Antibody variants against the HigB toxin

The target is a HigB family toxin of a type II toxin-antitoxin system from Enterobacterales.

Target sequence: MAMRLLGRDKLEELKRYEPSSKNWIDAWSTELSLSNWKSKEEVKKHFPKVENIGDQIFLFKVDCCASYVETIIDFNRLLVFVTSVKGNDSGY

Starting antibody Fv, with heavy chain (HC) and light chain (LC) each numbered sequentially: VH: QVQLVQSGAEVKKPGSSVKVSCKASGYSLTNDLIHWVRQAPGQGLEWIGVIHFEYGVAAYNQKFKGRATITADKSTSTAYMELSSLRSEDTAVYYCARGEDRVFGGNLGFDVWGQGTLVTVSS VL: QIQLTQSPSSLSASVGDRVTITCSASSSVKNIYWYQQKPGKAPKAWIYKTSNLYSGVPSRFSGSGSGTDYTLTISSLQPEDFATYYCQQYMSIIATFGGGTKVEIK

Predicted complex (target, then binder):
């Protein structure tokens, strides 16, 4: 069973805001749909540059730009939930 | 007018659990993040964790890992925070707060807060 | 994990004084949020994304800063500004609060 990606509407908004992000987003989404991560260590192995906060929060840098895709990952339910997309001004 | 209404004060013995509720009124919680924050007497604010209300996906401050459980019931528009293995230092006012996370226009922080629930842990 | 240090922890000032409180992050952050809390009450959103006043916040309040150093300033302190002010780093999911600054009016 593979990871299920939720919150895709936020990814579509990022593509509109930052059109150069489309190829990265599509590739990233495909990689998730083919993955079966059981731990944060497996996420870091797959994406060595991912920022990890605590056990469940991961920020994936979009290669083209200053944007990040923030997620909560539920390893028990194999869910990746996109909680936020950080643009140039979105910061935290 | 949006409001978060919390359950009433509780007195608990060490080693027990408490479950605090946070009910939304006057609006839909779809796409809302519900955060839990506590404040011990005379102390500052301490973040406990968060839940995305629609999908029930929760994340926690590592300090509370294994003791805190945050859940949501969509049918009653209510979020819950349960803290187990209570100790006297868990005596605090527990708040729920709404966080809205947007792609653009930015994060507005915790814009709506519940009234707070005093939990007293004493032997 | 980012730590936020507020200073001073408390202060007393007269009506009309300019008051500045600081929030220092242990590593660089993009934005800081501020909350006002009066005794016995829940906190209120006060300033978001460093410098934006929340609706209803008096214009005598301002926020500024970047990197690790952020400030909240009250240009002319009023009696109703007696409260504790908390800074917060809020990465849409994770929140961290500073220790608070209590402002007392003489």
């Amino acid at each position: 069973m593979a990871m299920r990606l939720l919150g895709r509407d936020k990814l579509e908004e990022l593509k509109r805001y930052e059109p150069s992000s489309k190829n990265w987003i599509d590739a990233w989404s495909t990689e998730l749909s083919l993955s079966n991560w059981k731990s944060k260590e497996e996420v870091k192995k797959h994406f060595p540059k991912v920022e990890n906060i605590g056990d469940q929060i991961f920020l994936f840098k979009v290669d083209c730009c200053a944007s990040y895709v923030e997620t909560i990952i539920d390893f028990n339910r194999l869910l990746v939930f996109v909680t936020s997309v950080k643009g140039n001004d979105s910061g935290y | 007018q949006v409001q978060l209404v919390q359950s009433g004060a509780e007195v608990k013995k060490p080693g027990s659990s408490v479950k605090v509720s946070c009910k939304a009124s006057g609006y839909s919680l779809t796409n809302d993040l519900i955060h839990w924050v506590r404040q011990a007497p005379g102390q500052g604010l301490e973040w406990i964790g968060v839940i995305h209300f629609e999908y029930g996906v929760a994340a926690y401050n590592q300090k509370f890992k294994g003791r805190a459980t945050i859940t949501a019931d969509k049918s009653t528009s209510t979020a819950y925070m349960e803290l187990s293995s209570l100790r006297s230092e868990d005596t605090a006012v527990y708040y729920c707060a709404r966080g809205e996370d947007r792609v653009f226009g930015g994060n507005l922080g915790f814009d709506v807060w519940g009234q707070g629930t005093l939990v007293t842990v004493s032997s | 994990q980012i730590q936020l240090t507020q200073s001073p922890s408390s202060l007393s000032a007269s009506v009309g004084d300019r008051v500045t409180i600081t929030c220092s992050a242990s590593s660089s952050v993009k934005n800081i949020y501020w909350y006002q809390q009066k005794p016995g009450k829940a906190p209120k959103a006060w300033i978001y994304k460093t410098s934006n006043l929340y609706s209803g916040v008096p214009s005598r309040f301002s926020g500024s800063g970047s990197g690790t150093d952020y400030t909240l300033t009250i240009s002319s302190l009023q009696p109703e500004d007696f409260a504790t002010y908390y800074c917060q780093q809020y990465m849409s999911i994770i929140a961290t609060f500073g220790g608070g600054t209590k402002v007392e009016i003489k």

Every structure and every effect on binding described here is predicted by computation, not measured.

The first candidate, HC V57T in CDR-H2, scores below the starting design, its parent. Valine rests against target I72; threonine keeps that contact and adds a hydrogen bond to target R77. The bond apparently does not repay placing a hydroxyl beside a hydrophobic side chain.

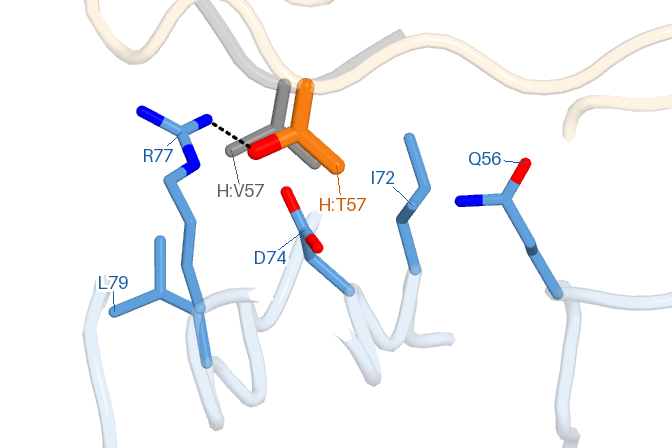
HC V57T near target I72 and R77, with the old side chain gray, the new one orange and target residues blue. The close-ups each come from a single predicted structure, whose polar contacts are dashed; some don't hold up in repeat predictions, and the text doesn't count them.

LC I93H, in CDR-L3, is a large predicted loss. Isoleucine lies against target I57, E70, I72 and T83, whereas the histidine variant cannot be placed with confidence. A polar ring probably suits this partly hydrophobic patch poorly.

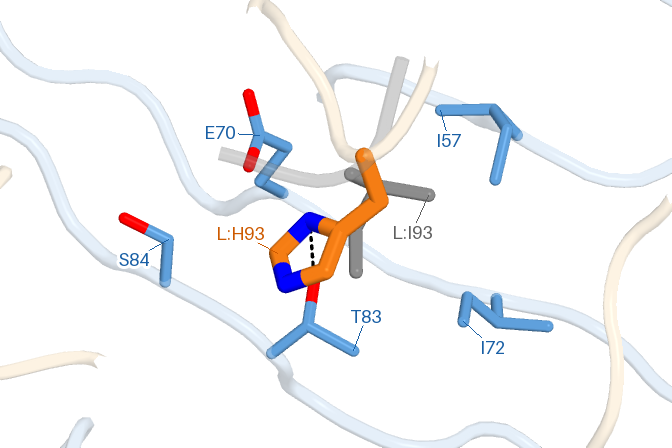
LC I93H with target I57, E70, I72 and T83.

HC F104Y + LC M91Y scores level with the parent. In CDR-H3, the ring at HC 104 stays on target Y17 but exchanges target E13 for G87. In CDR-L3, methionine only grazes target E70 and K86, while tyrosine lies against target K86 and Y92. The added contact brings no net benefit, and the pair is not kept.

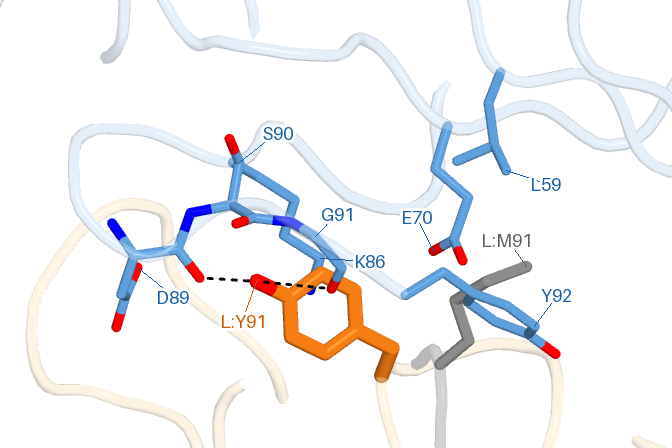
LC M91Y with target E70, K86 and Y92.

With LC S92R + I93K, the antibody is far less likely to bind, by the model. Two long cationic side chains replace a serine at the edge of target E70 and K86 and the well-packed isoleucine. No reliable pose emerges. Losing the isoleucine is a plausible cause, although the substitutions cannot be separated.

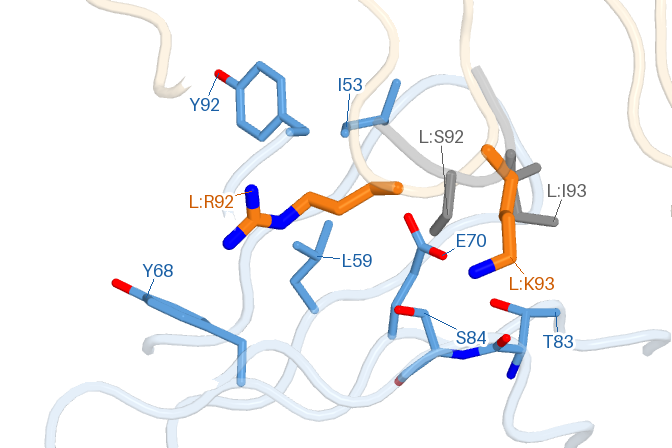
LC S92R + I93K laid onto the parent's pose, near target I53, E70 and T83.

HC Y55S + LC N31I leaves the prediction essentially unchanged. In CDR-H2, tyrosine covers target L6 and F81; serine gives up that packing and shows a backbone hydrogen bond to target R77. In CDR-L1, a faint touch on target S90 becomes isoleucine contact with target G91. HC D101 also leaves the like charge of target E70 and pairs with target K10. Gains and losses may cancel, and the parent stays.

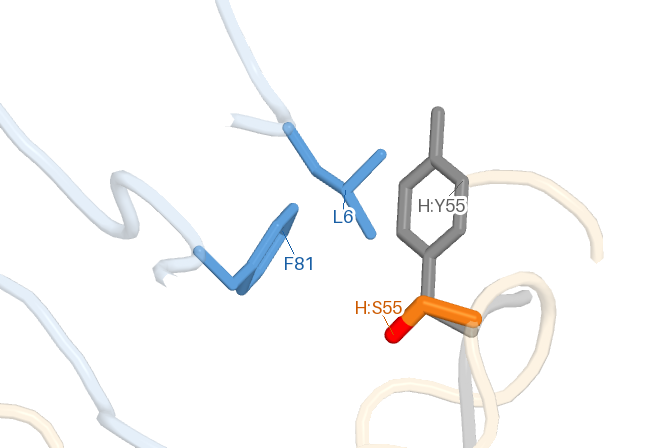
HC Y55S with target L6 and F81.

HC D101N, in CDR-H3, is computed to be neutral. Aspartate hydrogen-bonds to target S84 but sits near the negative target E70. Asparagine only brushes target K10, T83 and S84, and HC A59 loses contact with target I57. Relief of repulsion may offset the lost interactions.

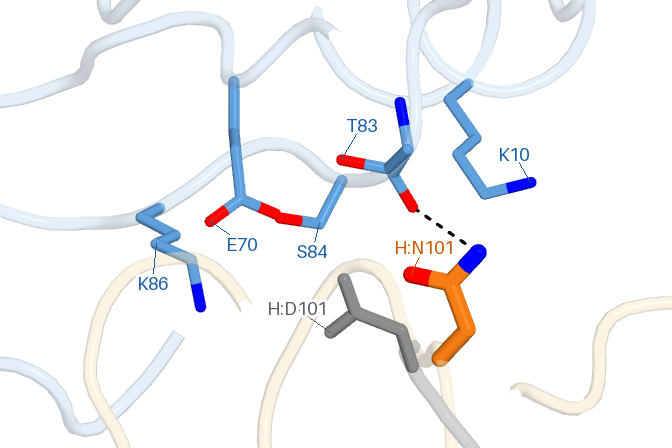
HC D101N with target K10, E70, T83 and S84.

LC I93Y is inferior by the score. Isoleucine's fit against target I57, E70, I72 and T83 again gives way to an uncertain pose. Tyrosine costs less than the smaller histidine, so bulk alone is not the explanation; the site seems to prefer a branched aliphatic group.

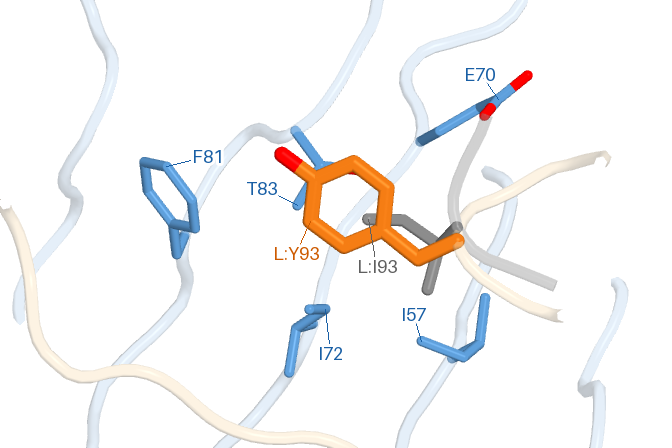
LC I93Y with target I57, E70, I72 and T83.

LC S92T is a predicted gain and becomes the parent. Serine scarcely reaches target E70 and K86, while threonine settles against target I53, a contact that LC I94 gives up. HC F104 also gains contact with target S90. The extra methyl group may help seat CDR-L3 on the target's strands.

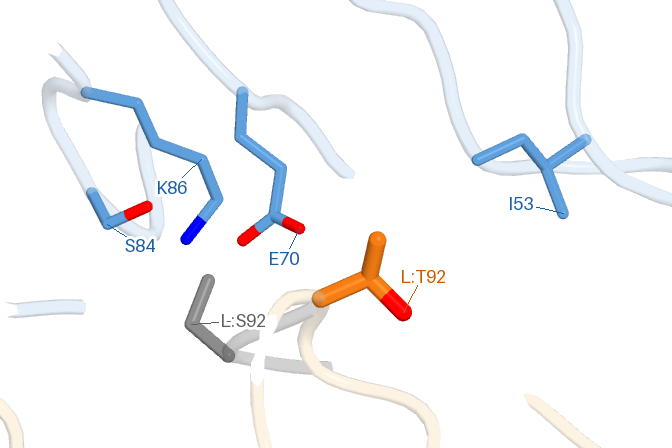
LC S92T with target I53, E70 and K86.

HC V103Q, in CDR-H3, scores about the same as this new parent and is not kept. Valine fits against target K10, E13 and V85, whereas glutamine only skims these and target D9. Elsewhere, HC D101 gains a salt bridge to target K10, LC I94 regains target I53, and HC Y55 loses a backbone hydrogen bond to target R77. These adjustments may balance the looser packing.

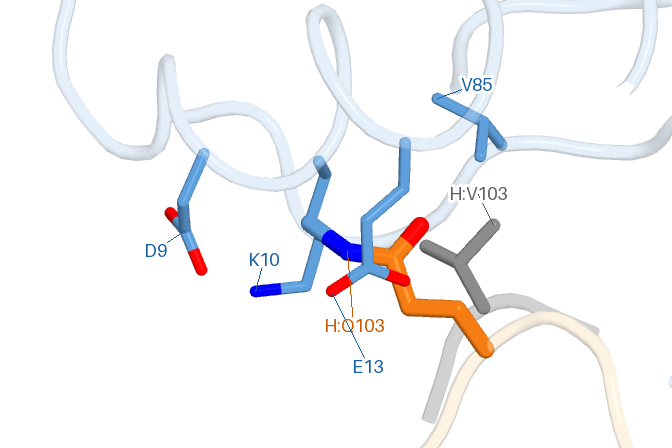
HC V103Q with target D9, K10, E13 and V85.

HC F104R + G106P, both in CDR-H3, is computed to be favorable and is carried forward. Phenylalanine contacts target L14, Y17 and S90; arginine instead lies along target E13 and forms a salt bridge with it, despite the nearby positive target R16. Glycine has no steady contact, and proline lightly touches target Y92. HC D101 also pairs with target K10, and HC V103 reaches target D9. Charge pairing and a stiffer loop could both contribute, but neither substitution is tested alone.

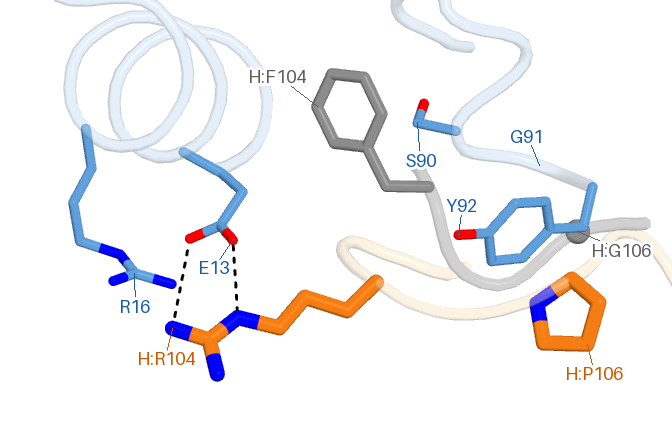
HC F104R + G106P near target E13, R16 and Y92, with the old binder laid onto the new pose.

HC A59Q, in CDR-H2, scores far below the parent. Alanine sits against target I72. Glutamine reaches both target I57 and I72, but the pose shifts: HC H52 moves from target F81 to T83, HC Y55 leaves target L6 for G7 and D9, and HC A58 loses its backbone hydrogen bond to target Q56. The longer side chain apparently fits only by displacing the loop.

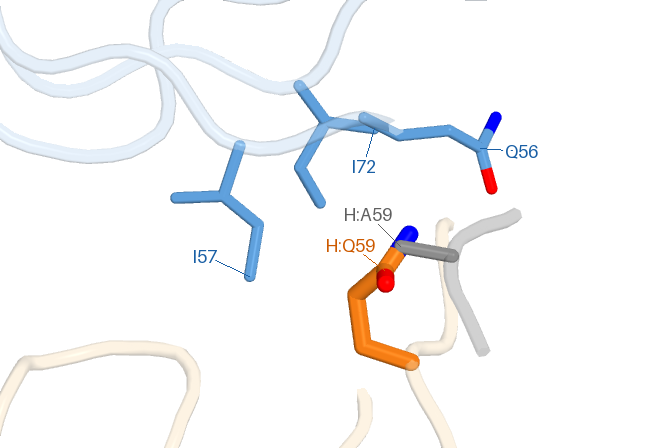
HC A59Q with target Q56, I57 and I72.

HC N107I, in CDR-H3, is computed to be unfavorable. Asparagine hardly meets target Y92, while isoleucine packs against it, and LC I93 gains contact with target E70. These added contacts do not explain the loss.

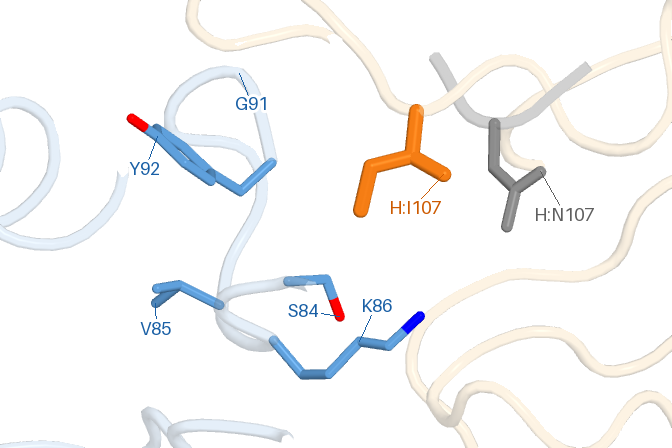
HC N107I with target K86, G91 and Y92.

HC L33Y, in CDR-H1, is superior by the score and joins the parent. Leucine just reaches target F81; tyrosine rests on both target F81 and T83, probably filling spare room over that strand. HC Q62 gains packing and a hydrogen bond with target D55, and HC R104 meets target Y17 and moves clear of target R16. HC V103 loses its contact with target D9.

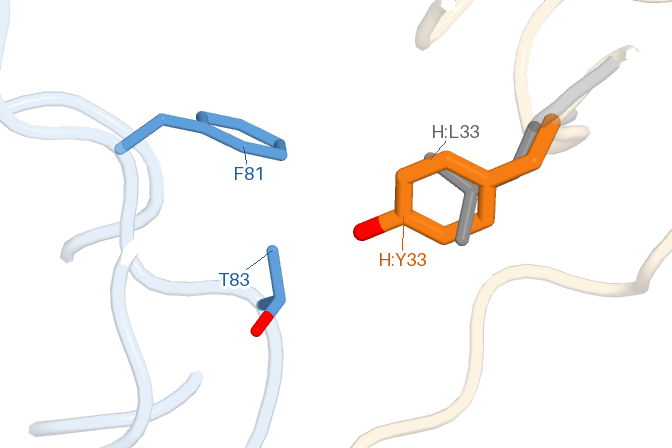
HC L33Y with target F81 and T83.

HC D101E + LC M91F brings no clear predicted change. Glutamate preserves the salt bridge to target K10 and adds packing there. Phenylalanine keeps the backbone hydrogen bond to target K86 and spreads over target K86, G91 and Y92, while HC Y55 loses target L6. Again, a pair that puts a ring at LC 91 adds contact without advantage, and the parent stays.

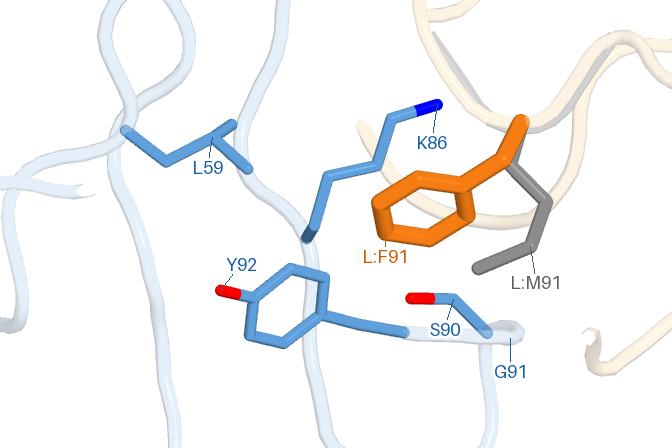
LC M91F with target K86, G91 and Y92.

HC V103P + R104Y scores on a par with the parent and is not adopted. Valine touches target E13 and shares a main-chain hydrogen bond with target V85; proline, which has no amide hydrogen, lacks that bond and leans on target K10. Arginine lies against target Y17 and Y92, and tyrosine against target E13 and Y92. This part of CDR-H3 seems to accept several arrangements.

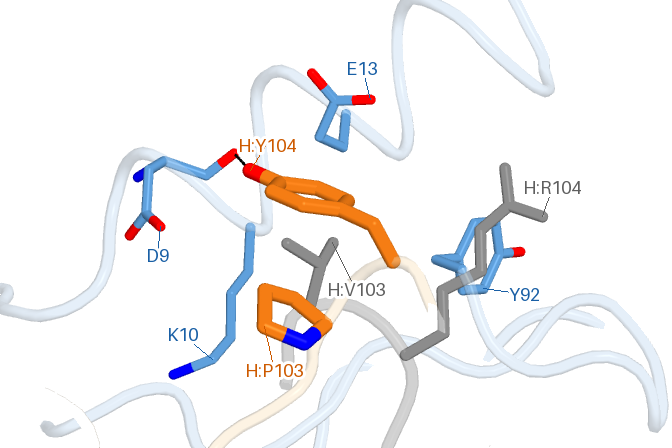
HC V103P + R104Y near target K10, E13 and Y92, with the old binder laid onto the new pose.

The best design overall carries HC L33Y + F104R + G106P and LC S92T, and is far more likely to bind than the start, by the model. Its interface is predicted with confidence.

Final sequence: VH: QVQLVQSGAEVKKPGSSVKVSCKASGYSLTNDYIHWVRQAPGQGLEWIGVIHFEYGVAAYNQKFKGRATITADKSTSTAYMELSSLRSEDTAVYYCARGEDRVRGPNLGFDVWGQGTLVTVSS VL: QIQLTQSPSSLSASVGDRVTITCSASSSVKNIYWYQQKPGKAPKAWIYKTSNLYSGVPSRFSGSGSGTDYTLTISSLQPEDFATYYCQQYMTIIATFGGGTKVEIK

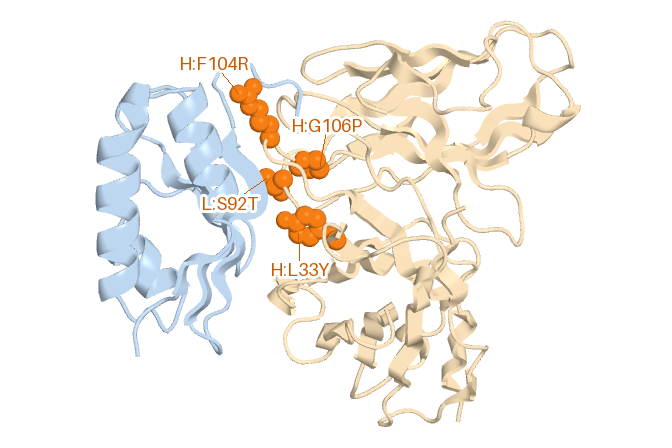
The whole final complex, with the target pale blue, the binder pale orange and side chains that differ from the start as orange spheres.

The predictions favor a binder that closely covers the hydrophobic strand residues I57, I72 and F81 of the target. That means isoleucine at LC 93, valine at HC 57, a small alanine at HC 59 and tyrosine at HC 33, with threonine preferred to serine at LC 92. Polar contacts surround this core: the CDR-H2 backbone bonds to target Q56 and R77, HC Q62 and K65 engage target D55, and HC D101 pairs with target K10, although an acid there is not shown to be essential.

In CDR-H3, the predictions favor HC R104 and P106 as a pair, while HC 101, 103 and 104, like LC 91, tolerate alternatives in the combinations tried. They disfavor rings at LC 93, positive charges at LC 92 and 93 together, threonine at HC 57, glutamine at HC 59 and isoleucine at HC 107. Extra contact alone is a poor guide to predicted binding, especially when it disturbs the fit of the core.